# Reading a nanobody interface on a bacterial protein

A tyrosine set between a proline and a cysteine is the landmark of this site, on a loop of a bacterial cytoplasmic protein. The binder is a nanobody, numbered sequentially rather than by an antibody scheme. All structures are computer models, and their effects on binding are predicted, not measured.

Target: MHNKTYLEKVNRCGCFHCLEIFSPDEIFEWIDNEDTALCPYCGIDSVIGESDVLHITEEFLKGMRKRWFSLE

Starting nanobody: QVQLVESGGGLVQPGGSLRLSCAASGFTISPNSINWYRQVPGQGLEWVTSINSRGRTRYADSVKGRFTVSRDNPKSTVSLQMNSLKPEDTGVYYCMAVVIEDRLEYHWGQGTQVTVSS

Modelled complex:
């Protein structure tokens, strides 16, 4: 199923590019037939949803940023 | 035809200010966001700030309170005001535009040098 259906059900989203943590309700742009959310702040396709097994913290997002973007 | 050009870099003393501009041309659709990055000598690329199509901004912790990004949509420019500059801010500053066409496209400028030194 499309990622939009999933993300609209999570409590929180995080961006692992600009590190903002936000509600899925703030997402206003989607690409790839609603499979991919764009961060409502920086516009990058780096949005991840919180789940029962994945808790979003600033430290977690920084780790993902370094891994995916090689950014300091 | 799509082009981003940074300007406004230079040499400044610690505590000084500089204003960078990112001029966009040749875009048929306005960029969804503009991001600034810097390349510090001997280190990797660092994200500095973002401004989206709705004017929302984000800043890296290292520049928060000192840098301000703003957009002039009629002129297709984004400005980065840099105050209270430190030697650590030395580097090449790049703007990058995110554009949504059929897919997400990234367009980079050539960079402008900022040097903060006594």
């Amino acid at each position: 199923m499309h990622n939009k259906t999933y993300l609209e059900k999570v409590n929180r989203c995080g961006c692992f590019h600009c590190l903002e943590i936000f509600s899925p309700d703030e997402i206003f742009e989607w690409i790839d037939n609603e499979d991919t959310a764009l961060c409502p702040y920086c516009g990058i396709d780096s949005v991840i949803g919180e789940s029962d097994v994945l808790h979003i913290t600033e430290e977690f997002l920084k780790g993902m940023r370094k891994r995916w973007f090689s950014l300091e | 035809q799509v082009q981003l050009v940074e300007s406004g870099g230079g040499l400044v003393q610690p505590g000084g200010s500089l204003r960078l501009s990112c001029a966009a041309s040749g875009f048929t659709i306005s960029p969804n966001s503009i991001n600034w990055y810097r390349q510090v000598p001997g280190q990797g690329l660092e994200w500095v700030t973002s401004i989206n199509s709705r004017g929302r901004t984000r800043y890296a912790d290292s520049v928060k309170g000192r840098f301000t990004v703003s957009r002039d949509n009629p002129k297709s420019t984004v400005s980065l005001q840099m105050n209270s500059l430190k030697p650590e801010d030395t580097g090449v500053y790049y703007c990058m535009a995110v554009v949504i066409e059929d897919r997400l496209e990234y367009h980079w400028g050539q960079g402008t040098q900022v040097t903060v030194s006594s």

That tyrosine is the target's Y41. Each round mutates the running best and is compared with it. Mutated residues always belong to the nanobody, and the partners they touch belong to the target.

## The loops around Y41 and L38

Problem 1. S33 hydrogen-bonds to the C42 backbone, R56 pairs with E26 and touches Y41, and L104 meets I31, L38 and D45. What follows from S33→V, R56→F and L104→W?

Solution. The modelled interface deteriorates sharply, leaving no reliable pose. Valine and phenylalanine cannot supply the old polar bonds, a plausible cost.

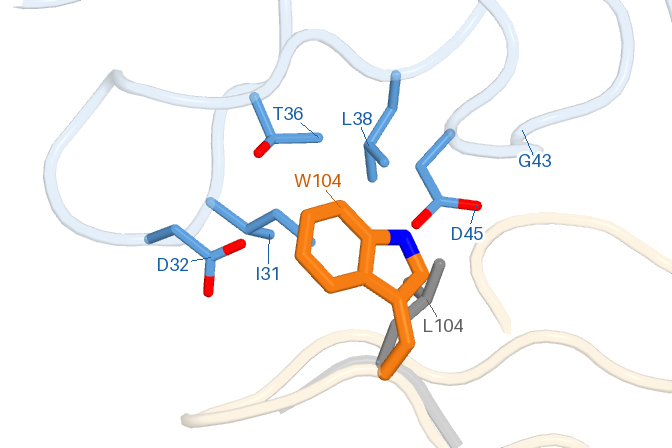
L104→W near target I31, L38 and D45, with the old side chain gray, the new one orange and target residues blue. These views use one predicted model apiece and draw its polar contacts as dashes; the text counts only contacts that most of the models share.

Problem 2. N35 grazes H17, C42 and I44, while I100 rests against L38. How do N35→G and I100→K fare alongside R56→F?

Solution. They are predicted to impair binding severely, and the placement becomes uncertain. The E26 salt bridge is again impossible, and lysine may suit a hydrophobic neighbour poorly.

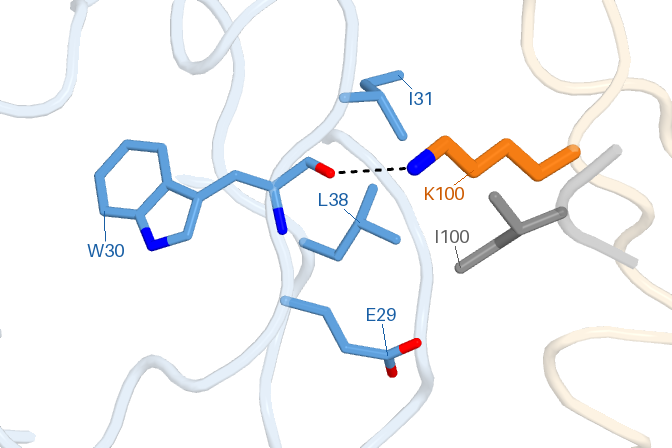
I100→K near target E29, I31 and L38.

Problem 3. I29 has no steady partner, and N52 bonds to the P40 backbone beside Y41. R58 lies against C18, E20 and Y41, hydrogen-bonding to the first and forming a salt bridge with the second. What about I29→L, N52→S and R58→A?

Solution. The modelled interface improves, and this becomes the running best. S52 keeps the P40 bond and adds a backbone-to-backbone bond with Y41. A58 retains all three neighbours without the polar bonds, and L29 still has no steady partner. Nanobody I100 gains contact with target E29, while N32 loses its bond there. Smaller side chains may let CDR2 settle closer, though no mutation is tested alone.

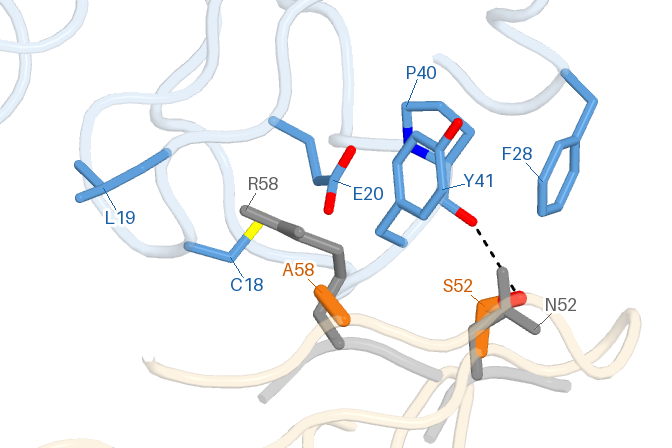
R58→A and N52→S near target C18, E20, P40 and Y41.

## CDR1 and CDR2 along the P40–G43 stretch

Problem 4. N32 brushes E29, L38 and G43, S52 bonds to P40 and Y41, and I100 touches E29, I31 and L38. What do N32→Y, S52→K and I100→S do?

Solution. They are predicted to destabilize the complex greatly, with no dependable arrangement. Lysine may crowd the target backbone, and serine offers L38 little hydrophobic surface.

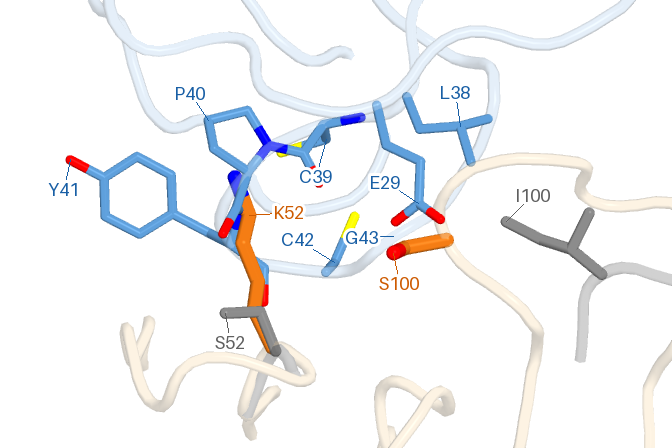
S52→K and I100→S near target L38, P40 and Y41.

Problem 5. N32 makes only glancing contacts, S33 bonds to C42, and S50 sits against it. How does the design take N32→L, S33→Y and S50→D?

Solution. Predicted binding is badly impaired, and the pose is unresolved. A bulky ring and a partly buried charge may both be hard to fit beside C42.

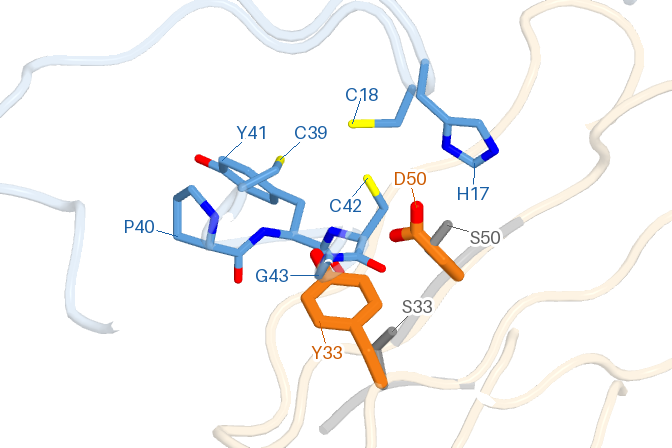
S33→Y and S50→D near target C18, Y41 and C42.

Problem 6. S52 holds P40 and Y41, R54 leans on F28, and A58 meets C18, E20 and Y41. What comes of S52→R, R54→Y and A58→L?

Solution. The modelled interface deteriorates steeply. No trustworthy contacts emerge, but arginine may be too long for position 52.

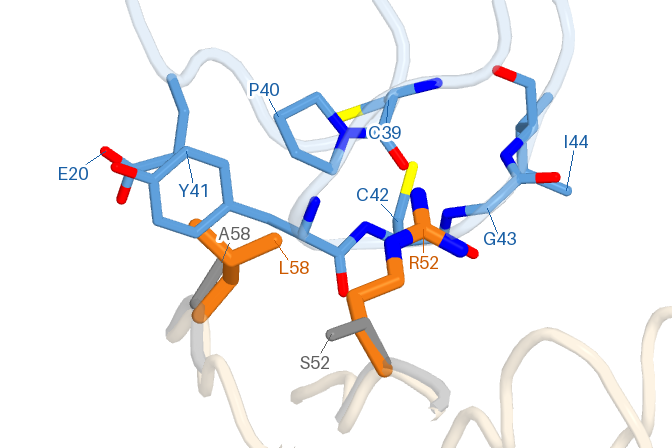
S52→R and A58→L near target E20, P40 and Y41.

Problem 7. N32 skims E29, A58 adjoins E20, and V98 lightly touches C42, G43 and I44. What is expected of N32→Y, A58→K and V98→A?

Solution. A large destabilization is predicted, without a settled pose. Lysine could in principle pair with E20, and arginine fits here in the starting design, so the cause may lie elsewhere.

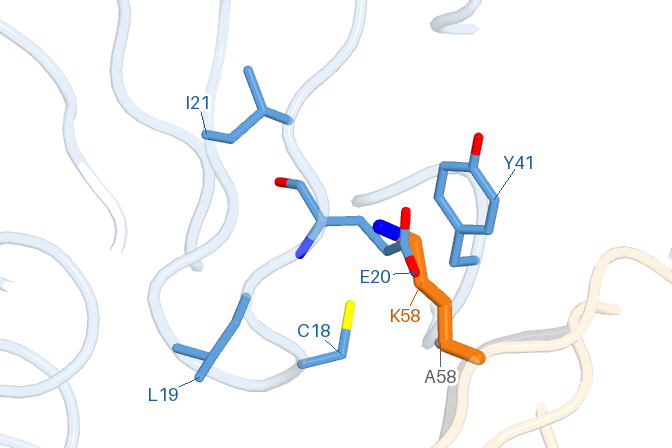
A58→K near target C18, E20 and Y41.

Problem 8. N32 sits at the edge of E29, L38 and G43, and S52 bonds to P40 and Y41. What happens with just N32→Y and S52→N?

Solution. The pair is predicted to impair binding heavily. Y32 finds no lasting partner. N52 still bonds to P40 and touches Y41, but the backbone bond to Y41 disappears, as do the nanobody's S33–C42 bond and I100–E29 contact. This suggests a looser hold on the central loop, which either mutation could cause.

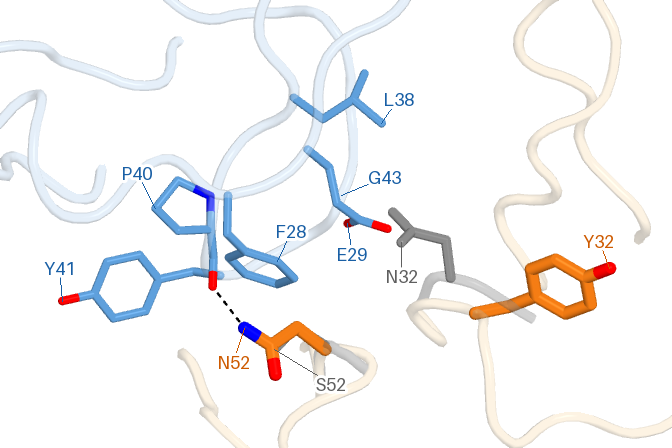
S52→N and N32→Y near target E29, P40 and Y41.

Problem 9. S52 and A58 flank Y41, and R54 touches F28. Where do S52→N, R54→Y and A58→L lead?

Solution. The modelled interface deteriorates drastically and has no clear geometry. This is round 6 with a shorter residue at 52, so arginine's length cannot explain both results.

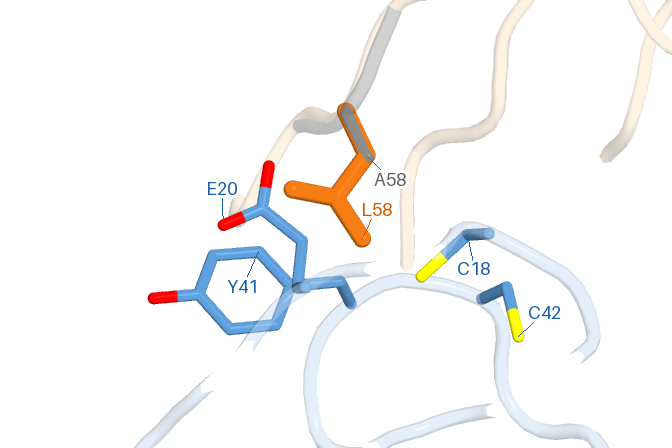
A58→L near target C18, E20 and Y41.

## The C42 contact and the CDR3 patch

Problem 10. S50 touches C42, and Y106 lies against I44. What results from S50→D and Y106→E?

Solution. The complex is predicted to be far less stable, and its pose is doubtful. Both mutations put negative charge against uncharged partners, on a target already rich in acidic residues.

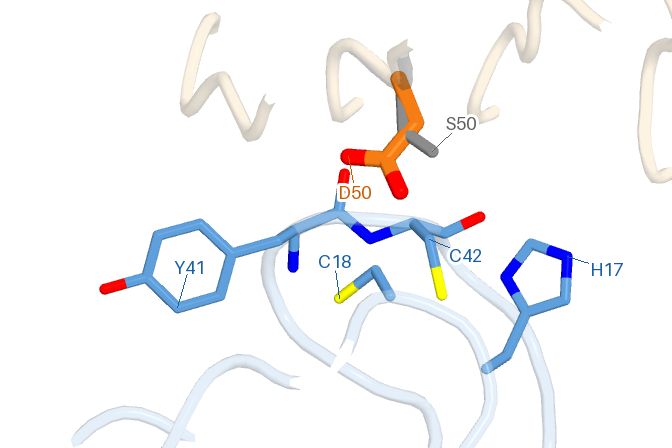
S50→D near target H17, C18, Y41 and C42.

Problem 11. S33 bonds to C42, S52 to P40 and Y41, and L104 contacts I31, L38 and D45. How do S33→P, S52→M and L104→F perform?

Solution. They are predicted to impair binding greatly, and no convincing pose forms. Proline may distort CDR1, while methionine adds bulk and removes a hydroxyl.

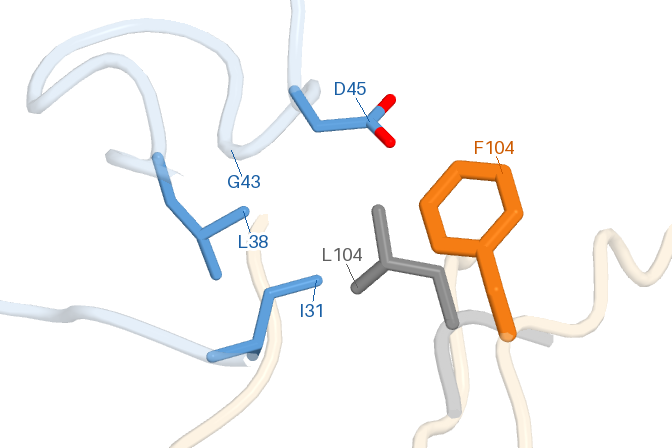
L104→F near target I31, L38 and D45.

Problem 12. S50 meets C42, S53 grazes F28 and E29, and A58 touches C18, E20 and Y41. What is the effect of S50→L, S53→Y and A58→N?

Solution. The modelled interface deteriorates severely, leaving the contacts undefined. Enlarging three small residues at once may push CDR2 away.

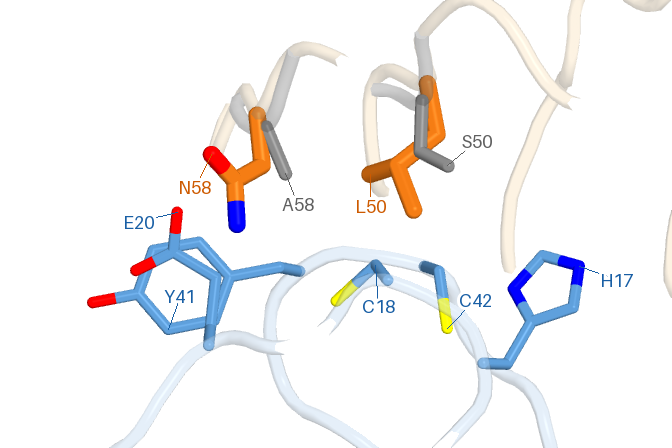
A58→N and S50→L near target C18, E20, Y41 and C42.

Problem 13. S50 abuts C42, while I100 and L104 share I31 and L38. What about S50→N, I100→A and L104→Y?

Solution. Strong destabilization is predicted, with an uncertain binding mode. Shrinking one aliphatic residue and enlarging the other may spoil their fit around L38.

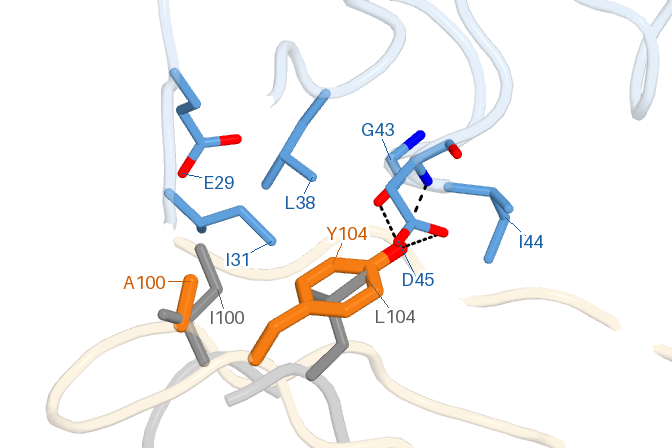
L104→Y and I100→A near target I31, L38 and D45.

Problem 14. S50 still faces C42, and Y106 faces I44. How do S50→D and Y106→W fare?

Solution. Predicted binding is much impaired, again without a credible pose. Aspartate at 50 recurs from rounds 5 and 10, making it the likelier cause.

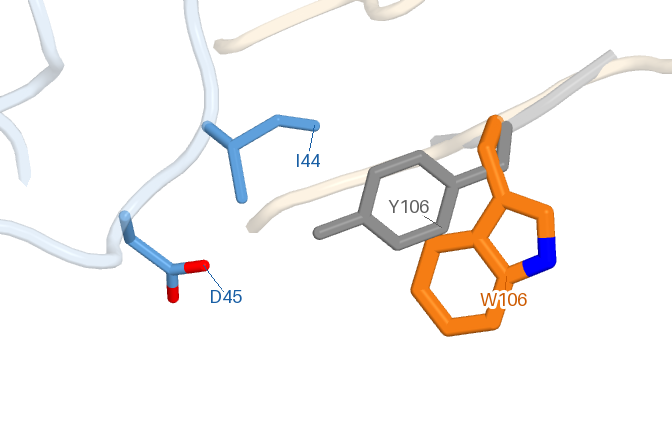
Y106→W near target I44 and D45.

Problem 15. S33 hydrogen-bonds to the C42 backbone, and Y106 rests on I44. What follows from S33→A and Y106→W?

Solution. The pair is predicted to stabilize the complex and is carried forward as the running best. A33 nestles against C42, and W106 reaches F69 as well as I44. On the nanobody, N32 regains its E29 bond, S50 bonds to the Y41 backbone and V98 presses against I44, while I100 loses E29 and L104 loses I31.

The larger ring probably covers more hydrophobic surface, though alanine may share the credit. Serine's bond at 33 is evidently dispensable, and the contrast with round 14 points further at S50→D.

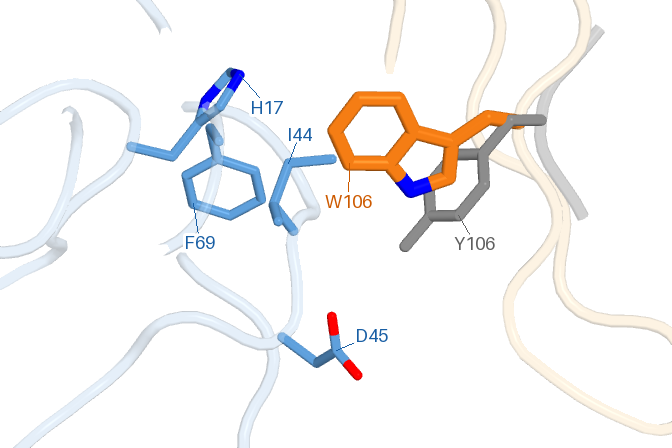
Y106→W near target I44 and F69.

Problem 16. S50 now bonds to Y41 beside C42, and R54 touches F28. What do S50→R and R54→K bring?

Solution. The modelled interface deteriorates sharply and cannot be placed reliably. Lysine preserves the charge at 54, so crowding at 50 seems the likelier problem.

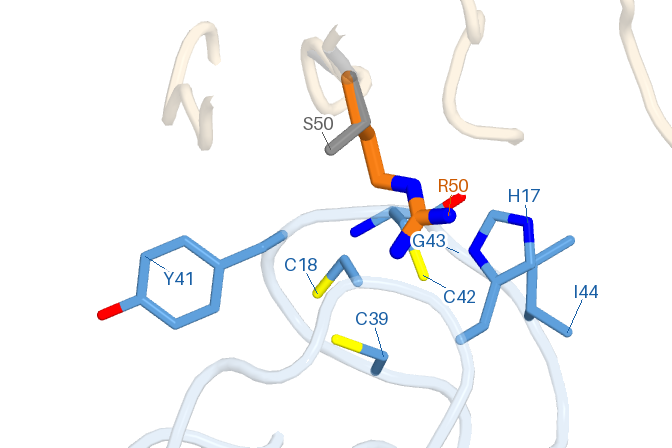
S50→R near target H17, Y41 and C42.

Problem 17. N35 bonds to the C42 backbone, I100 touches I31 and L38, and W106 spans I44 and F69. What comes of N35→S, I100→N and W106→M?

Solution. They are predicted to destabilize the complex greatly, with no firm pose. Serine may fall short of C42, and the other two mutations give up hydrophobic surface.

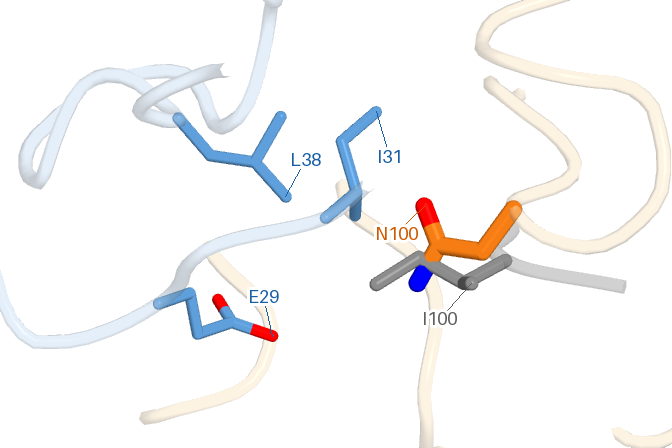
I100→N near target E29, I31 and L38.

## The whole binding surface

The overall best comes from round 15 and carries I29→L, S33→A, N52→S, R58→A and Y106→W. Its interface is confidently modelled and is predicted to bind far better than the starting one.

Final nanobody: QVQLVESGGGLVQPGGSLRLSCAASGFTLSPNAINWYRQVPGQGLEWVTSISSRGRTAYADSVKGRFTVSRDNPKSTVSLQMNSLKPEDTGVYYCMAVVIEDRLEWHWGQGTQVTVSS

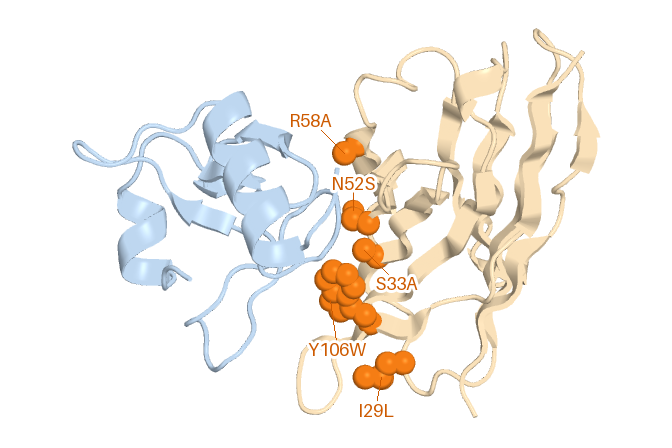
The final complex, with the target pale blue, the nanobody pale orange and side chains that differ from the start as orange spheres.

The predictions favor small nanobody residues around target P40, Y41 and C42: alanine at 33 and 58, and serine at 50 and 52, with N35 adding a bond to the target backbone. In CDR3 they favor hydrophobic side chains, with I100 and L104 against L38, V98 against I44, and W106 across I44 and F69.

At the rim, nanobody R56 pairs with E26, R54 covers F28 and N32 bonds to E29. The unmutated framework residues Y37, L45 and W47 hold target H17, C18, L71 and E72.

The predictions disfavor bulk or charge at 50 and 52, large residues at 33, aromatics at 32, 56 and 104, and small or polar replacements at 100. Because every round combines mutations, these warnings describe patterns rather than isolated effects.